The target is a DUF4351 domain-containing protein from Streptomyces, and the sequence shown may be a single domain of it. The site lies in its C-terminal half, on a largely helical, acid-rich surface and the adjoining tail.

Target sequence: MSALLNFFRSEHAQRAFAEARAEGQAEGQAAKGAKNVLRVLSLRGLEATPETRERIEACKDLDLLDAWLDRAVTASRVEDLFVDG

Starting nanobody (VHH): QVQLQESGGGLVQPGGSLRLSCAASGSTSGILETGWYRQPPGKQREWVATIDKNGYPTYADSVKGRFAISRDNAKNTVYLQMNDLKPEDTAVYYCNALFRRSVSWGQGTQVTVSS

Predicted structure:
């Protein structure tokens, strides 16, 4: 308890908490983006393998997720997200 | 668009190692991810590993713990370090670069794992 309280008082602790909150918000946005990609694929009847699902869910890059979402709208196969322009 | 050139393929014994290189030239500023794919004999091309523009790597289950993807920004080159190679890793290996609305592919490099 005392060590935790001292940690909160330092400038390093304040910066660490701000960084952790920003990271958590970005991870939440990425998780939503991944769900949206998978939802569009499912609505289009395109079955993602477990490996492809994991690949999409592991992505933390919001620009990449947005690109995959755009591709999912017109893809003929799940692989087109990654290999076809 | 970007041009990609793979190198580093060859013949290696099971358990051996190889490092593949994917050198990019041309306009690289829009690359969202660079990836390695492979086509085993008589099979469809399959994903191996990717590295996004922030340096975050992702791997196919079959290569996790054995392969490592990395990037050297000074050389505009992405590497695939392949360790503990197995006969099933035999394939033509291709790199690609994904842009928002396009993909560029290299020509491929052969990796053969055989005793």
């Amino acid at each position: 308890m005392s060590a935790l309280l001292n940690f909160f008082r330092s400038e390093h602790a304040q910066r660490a908490f701000a960084e952790a909150r920003a990271e958590g918000q970005a991870e939440g946005q990425a998780a939503k983006g991944a769900k949206n990609v998978l939802r569009v694929l499912s609505l289009r009847g395109l079955e993602a393998t477990p490996e492809t699902r994991e690949r999409i869910e592991a992505c933390k890059d919001l620009d990449l997720l947005d690109a995959w979402l755009d591709r999912a709208v017109t893809a003929s196969r799940v692989e087109d997200l990654f290999v076809d322009g | 668009q970007v041009q990609l050139q793979e190198s580093g393929g060859g013949l290696v014994q099971p358990g051996g190692s190889l490092r593949l290189s994917c050198a990019a030239s041309g306009s690289t500023s829009g690359i969202l991810e660079t990836g390695w794919y492979r086509q085993p004999p008589g099979k469809q091309r399959e994903w191996v590993a990717t590295i996004d523009k922030n340096g975050y790597p992702t791997y196919a289950d079959s290569v996790k713990g054995r392969f490592a993807i990395s990037r050297d920004n000074a050389k505009n080159t992405v590497y695939l370090q392949m360790n503990d190679l197995k006969p099933e890793d035999t394939a033509v290996y291709y790199c690609n670069a994904l842009f928002r609305r396009s993909v560029s592919w290299g020509q491929g490099t052969q990796v053969t794992v055989s005793s």

Residues are numbered sequentially along each chain, not by an antibody scheme, and all mutations are in the binder. Every structure and binding outcome here is a computational prediction, not a measurement. The starting nanobody is the initial lead.

Design 1 combines T58L in CDR2 with R100S and S102G in CDR3. T58 grazes target R55 and A58, R100 lies against target A67 and forms a salt bridge with D70, and the S102 backbone hydrogen-bonds to target R71. The set is predicted to impair binding severely. No reliable pose emerges; losing a positive charge beside an acidic helix may contribute, but the mutations cannot be separated.

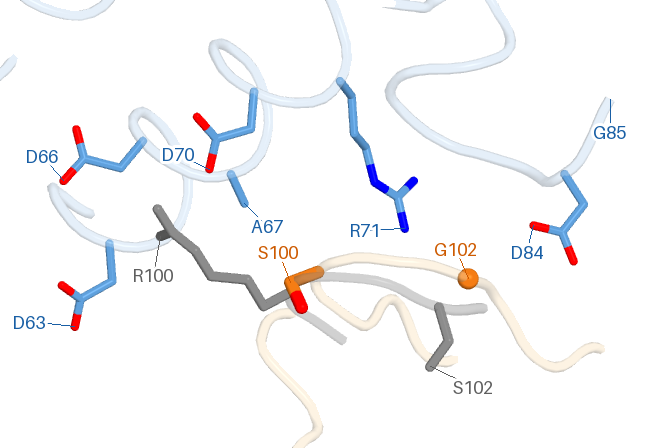
R100S and S102G near target A67, D70 and R71, with old side chains in gray, new ones in orange and target residues in blue. Dashes in these pictures mark polar contacts in a single prediction; only those that persist from model to model count as bonds in the text.

Design 2 introduces N54K, N96Y and R101Q. In CDR2, N54 hydrogen-bonds to target D61, while in CDR3, N96 brushes target F82 and V83 and R101 brushes R71. This variant is expected to be a much weaker binder. Its placement is uncertain, and either the lost hydrogen bond or the bulk of tyrosine could be involved.

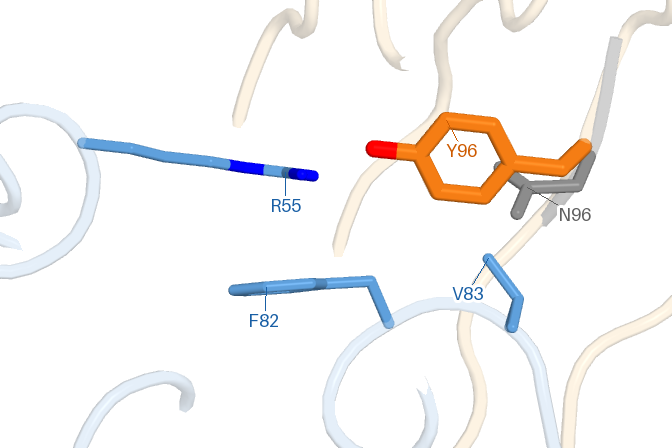
N96Y overlaid on the earlier pose, with target R55, F82 and V83.

Design 3 makes only L98Y, replacing a CDR3 leucine that rests against target R71. It is far inferior by the score. With no dependable pose, one can only infer that a large ring bearing a hydroxyl fits poorly in this setting.

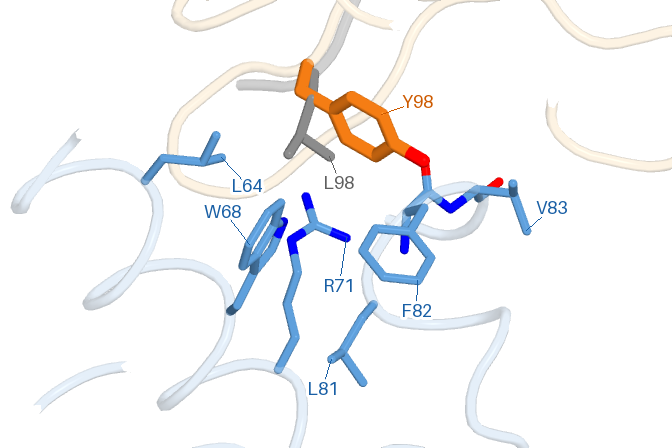
L98Y overlaid on the earlier pose, among target L64, W68, R71 and F82.

Design 4 joins L32K in CDR1 to N96Y and L98F. L32 lightly contacts target D63, L64 and A67, N96 skims F82 and V83, and L98 leans on R71. Together they are predicted to impair binding greatly. The complex is not confidently modelled. N96Y recurs from design 2, which makes it suspect without isolating it.

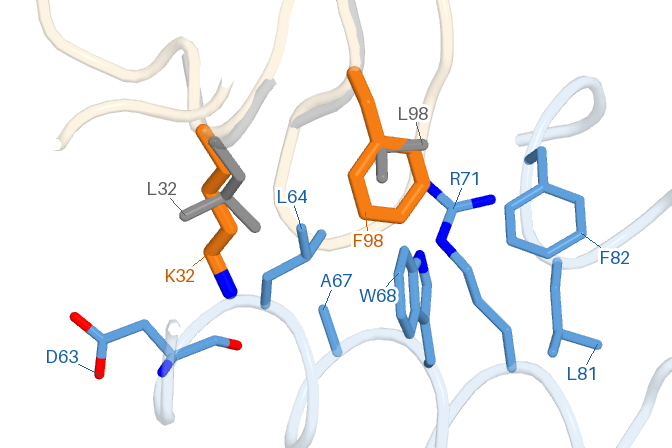
L98F and L32K overlaid on the earlier pose, with target D63, L64, W68 and R71.

Design 5 tests V103A, at a CDR3 valine that sits against V83 and D84 of the target's tail. The mutation is predicted to improve binding, and this design becomes the current lead. Alanine keeps the contact with target V83, and removing the branched side chain may let the loop settle more easily. In this model, binder L98 also reaches target F82, and binder R100 also pairs with target D66.

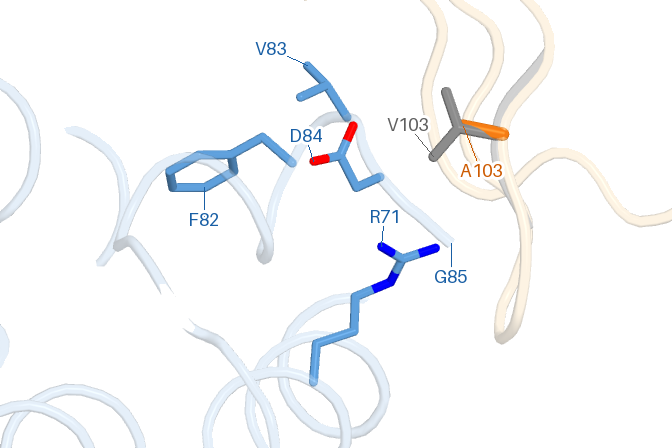
V103A beside target F82, V83 and D84.

Design 6 adds L98S, R100D and R101D to that lead. L98 contacts target R71 and F82, R100 forms salt bridges with D66 and D70, and R101 grazes R71. A far weaker binder is expected. No convincing pose remains, plausibly because the loop sheds nonpolar surface and turns negative opposite an acidic helix.

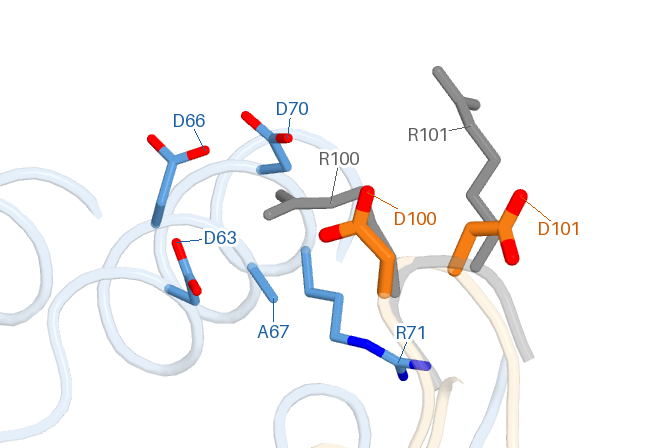
R100D and R101D overlaid on the earlier pose, facing target D66, D70 and R71.

Design 7 carries E33Q, L98I and A103V. E33, in CDR1, forms a salt bridge with target R55 and lies against L64; L98 meets target R71 and F82, and A103 meets V83. By the score, it is greatly inferior to the current lead. The pose is uncertain. Neutralizing E33 removes an ion pair and A103V undoes the earlier gain, so several causes are possible.

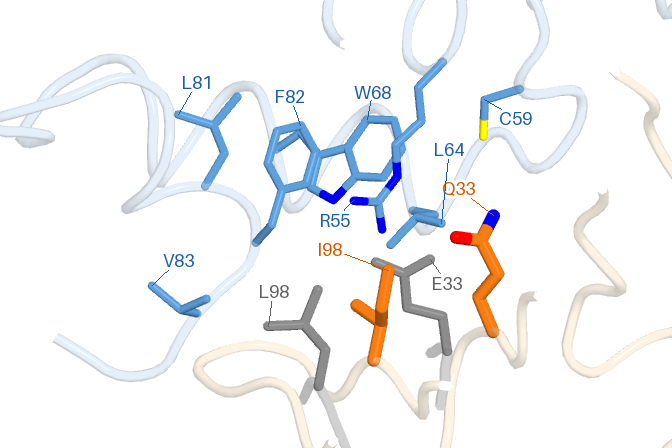
L98I and E33Q near target R55, L64, W68 and F82.

Design 8 changes just L32I, where leucine makes glancing contact with target D61, D63, L64 and A67. This is predicted to impair binding sharply. No reliable pose results, and such light contacts do not explain the loss. Branching nearer the backbone might alter the shape of CDR1.

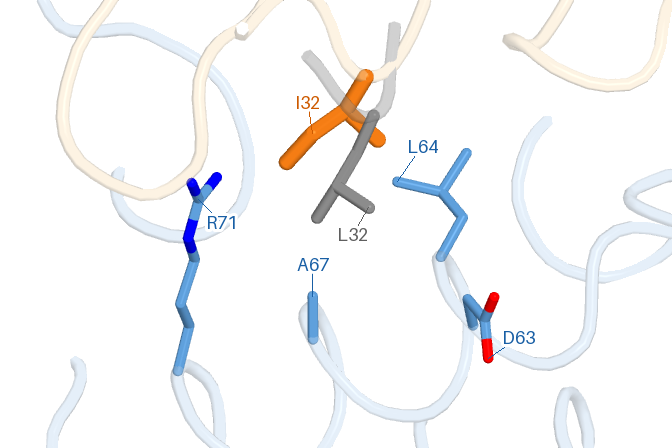
L32I beside target D63, L64 and A67.

Design 9 examines R100N alone. The arginine pairs with target D66 and D70, rests on A67 and hydrogen-bonds through its backbone to R71. The variant is expected to be a much weaker binder. It cannot be placed with confidence, which suggests that a short, neutral amide is a poor substitute for a long cation on this acidic face.

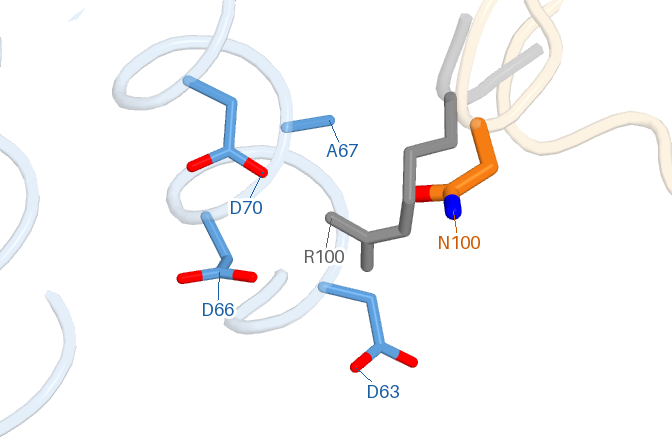
R100N overlaid on the earlier pose, opposite target D66, A67 and D70.

Design 10 groups E33V, S102E and A103T. E33 engages target R55 and L64, the S102 backbone bonds to R71, and A103 touches V83. The result is far inferior by the score. There is no trustworthy pose. Like design 7, it both removes the charge at position 33 and puts a branched residue at 103, leaving these effects entangled.

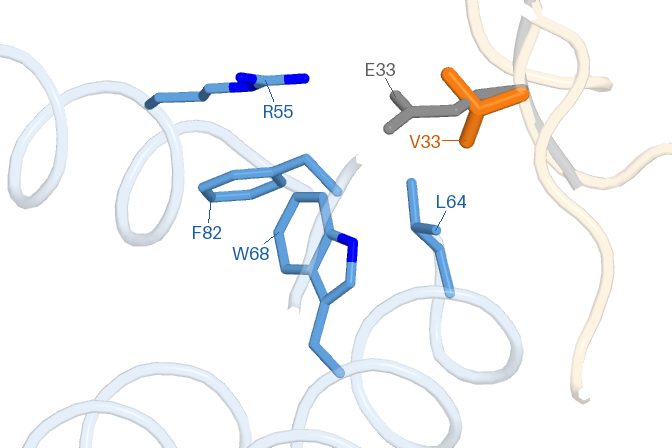
E33V overlaid on the earlier pose, with target R55, L64 and W68.

Design 11 comprises K53F, N54Y and N96E. K53, in CDR2, forms salt bridges with target D61 and D63; N54 now only grazes target D61, and N96 grazes F82 and V83. These mutations are predicted to impair binding heavily. The model finds no firm placement, perhaps because aromatic rings cannot supply the countercharge that lysine offers the aspartates.

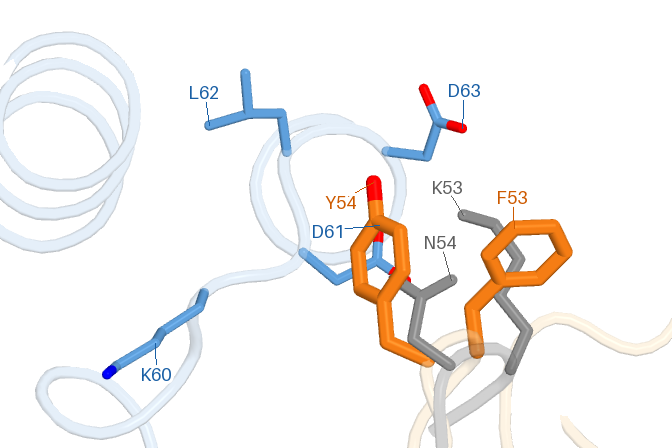
N54Y and K53F overlaid on the earlier pose, near target D61 and D63.

Design 12 brings together D52N and P57L in CDR2 with A103S. D52 sits close to the like-charged target D61, P57 has no persistent target contact, and A103 rests on target V83. This design is expected to be a stronger binder and becomes the current lead, with all three mutations retained.

N52 lightly touches target D61 and L64, L57 still makes no lasting contact, and S103 hydrogen-bonds with target D84, including its backbone. Elsewhere, binder R45 bonds to the backbone of target G85, T50 bonds to target R55, and N96 settles on target V83. Binder L98 loosens from target F82, and the backbones of F99 and R100 release target R71. Reduced repulsion and better anchoring of the tail are both plausible, but no mutation can be credited alone.

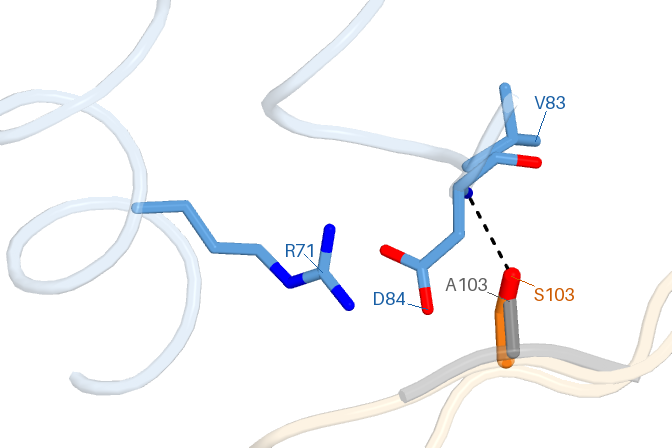
A103S next to target R71, V83 and D84.

Design 13 applies S103E to the serine that hydrogen-bonds with target D84. It is markedly inferior by the score. No dependable pose survives, probably because glutamate brings both length and negative charge to the acidic tail.

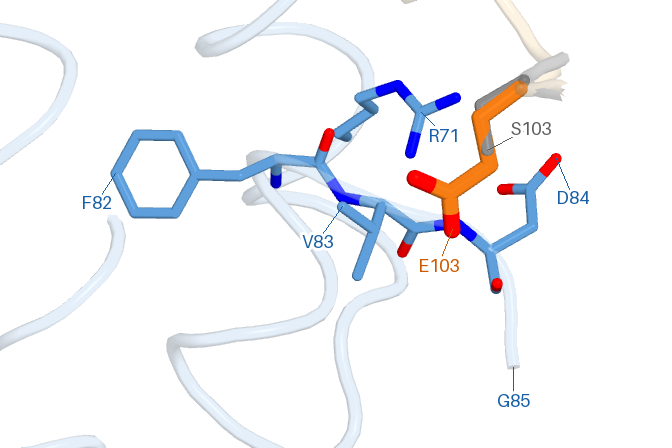
S103E overlaid on the earlier pose, beside target V83, D84 and G85.

Design 14 alters CDR3 with L98F, F99I and R100K. L98 loosely borders target L64, W68, R71, L81 and F82, F99 brushes R71, and R100 lies along D66 and A67 while pairing with D70. Predicted binding is essentially unchanged, and the current lead stays.

F98 fits against target L64, A67, W68, R71 and F82, whereas I99 has no stable contact and K100 only skims A67. Binder L32 gains packing against target D63, K53 loses it, and T50 loses its bond to target R55. Added nonpolar contact may offset the lost polar interactions. Position 98 can thus accept a ring in this background, and the salt bridge to target D70 is not indispensable.

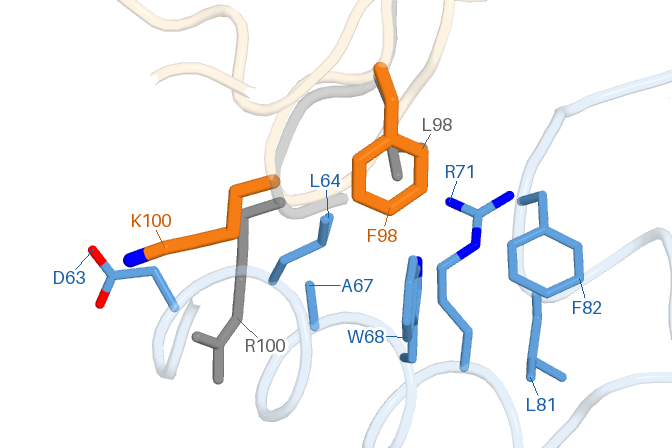
L98F and R100K with target L64, A67, W68, R71 and F82.

Design 15 substitutes T50Q in CDR2, where threonine hydrogen-bonds to target R55. The mutation is predicted to impair binding. Glutamine keeps a hydrogen bond to R55 and also lies against it, so the contacts do not account for the decline.

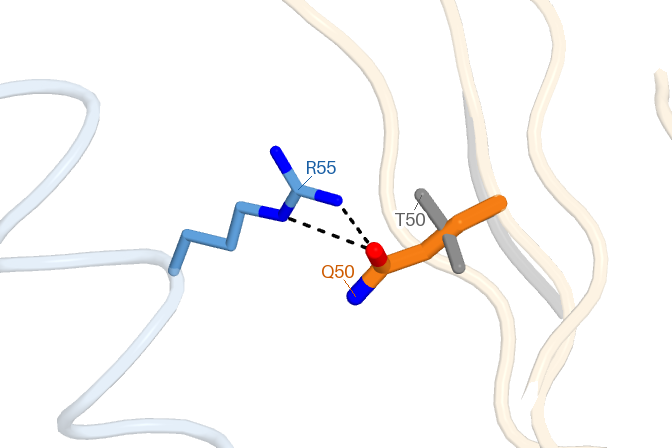
T50Q beside target R55.

Design 16 makes N52K, replacing an asparagine in light contact with target D61 and L64. It is expected to be a much weaker binder. K52 presses against target C59 and L64, while binder K53 loses its salt bridges to target D61 and D63. The new lysine seems to dislodge its neighbor, despite a charge that might suit this region.

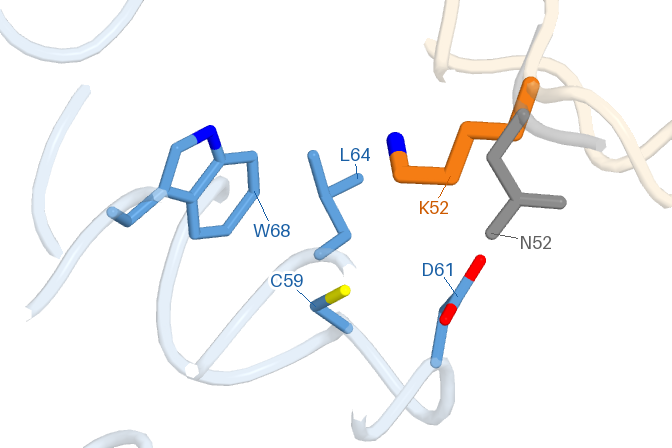
N52K among target C59, D61, L64 and W68.

Design 17 combines N52Y, Y56K and L98E. N52 skims target D61 and L64, Y56 in CDR2 rests on target A58, and L98 borders the patch around target W68 and F82. By the score, it is far inferior to the current lead. No reliable pose is found; bulk at 52, the lost ring at 56 and a charge in a largely nonpolar patch could each contribute.

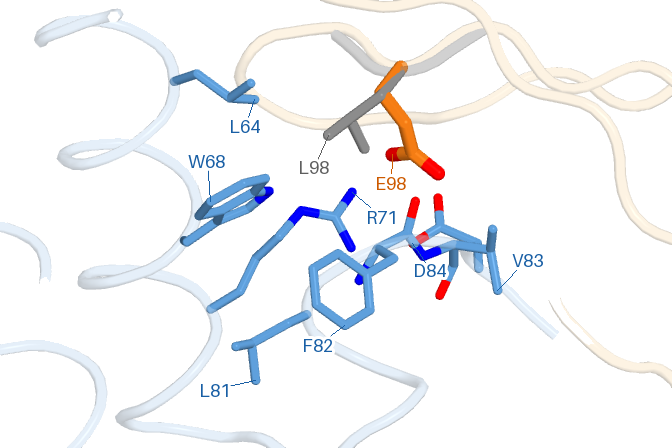
L98E overlaid on the earlier pose, among target L64, W68, R71 and F82.

The best design overall is design 12, which differs from the start by D52N, P57L and V103S. It is predicted to improve binding greatly over the starting nanobody, although its modelled interface is only moderately confident.

Final sequence: QVQLQESGGGLVQPGGSLRLSCAASGSTSGILETGWYRQPPGKQREWVATINKNGYLTYADSVKGRFAISRDNAKNTVYLQMNDLKPEDTAVYYCNALFRRSSSWGQGTQVTVSS

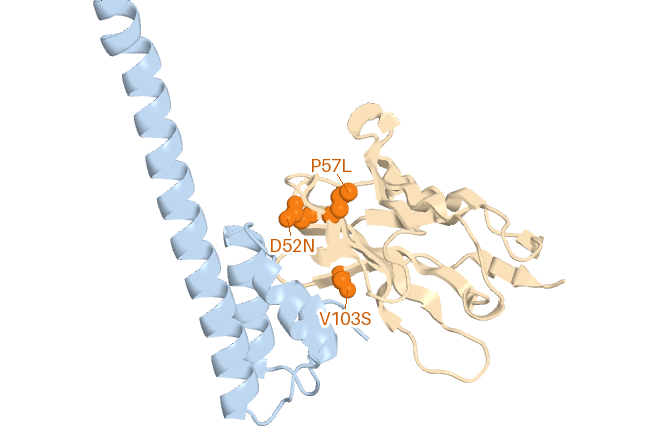
The whole final complex, with the target in pale blue, the binder in pale orange and side chains that differ from the start as orange spheres.

For this target, the predictions favor carefully placed charges. Binder K53 meets target D61 and D63, and R100 meets target D70, with lysine at 100 tolerated in one combination. Target R55 is held by binder E33, Y37, W47 and T50, while framework K64 and R45 pair with target E54 and E79. The roles of E33 and K53 are inferred from contacts and combined mutations only.

Along the tail, where binder Y37, N96 and W105 contact target V83, the predictions favor a small residue at 103, either alanine or serine. They also favor a compact, neutral residue at 52, leucine at 32, threonine at 50 and a nonpolar side chain at 98, either leucine or, in a suitable background, phenylalanine. They disfavor glutamate at 103, lysine at 52, tyrosine at 98 and a short, neutral residue at 100. Even isoleucine at 32 is costly, and additional contacts do not by themselves bring stronger predicted binding.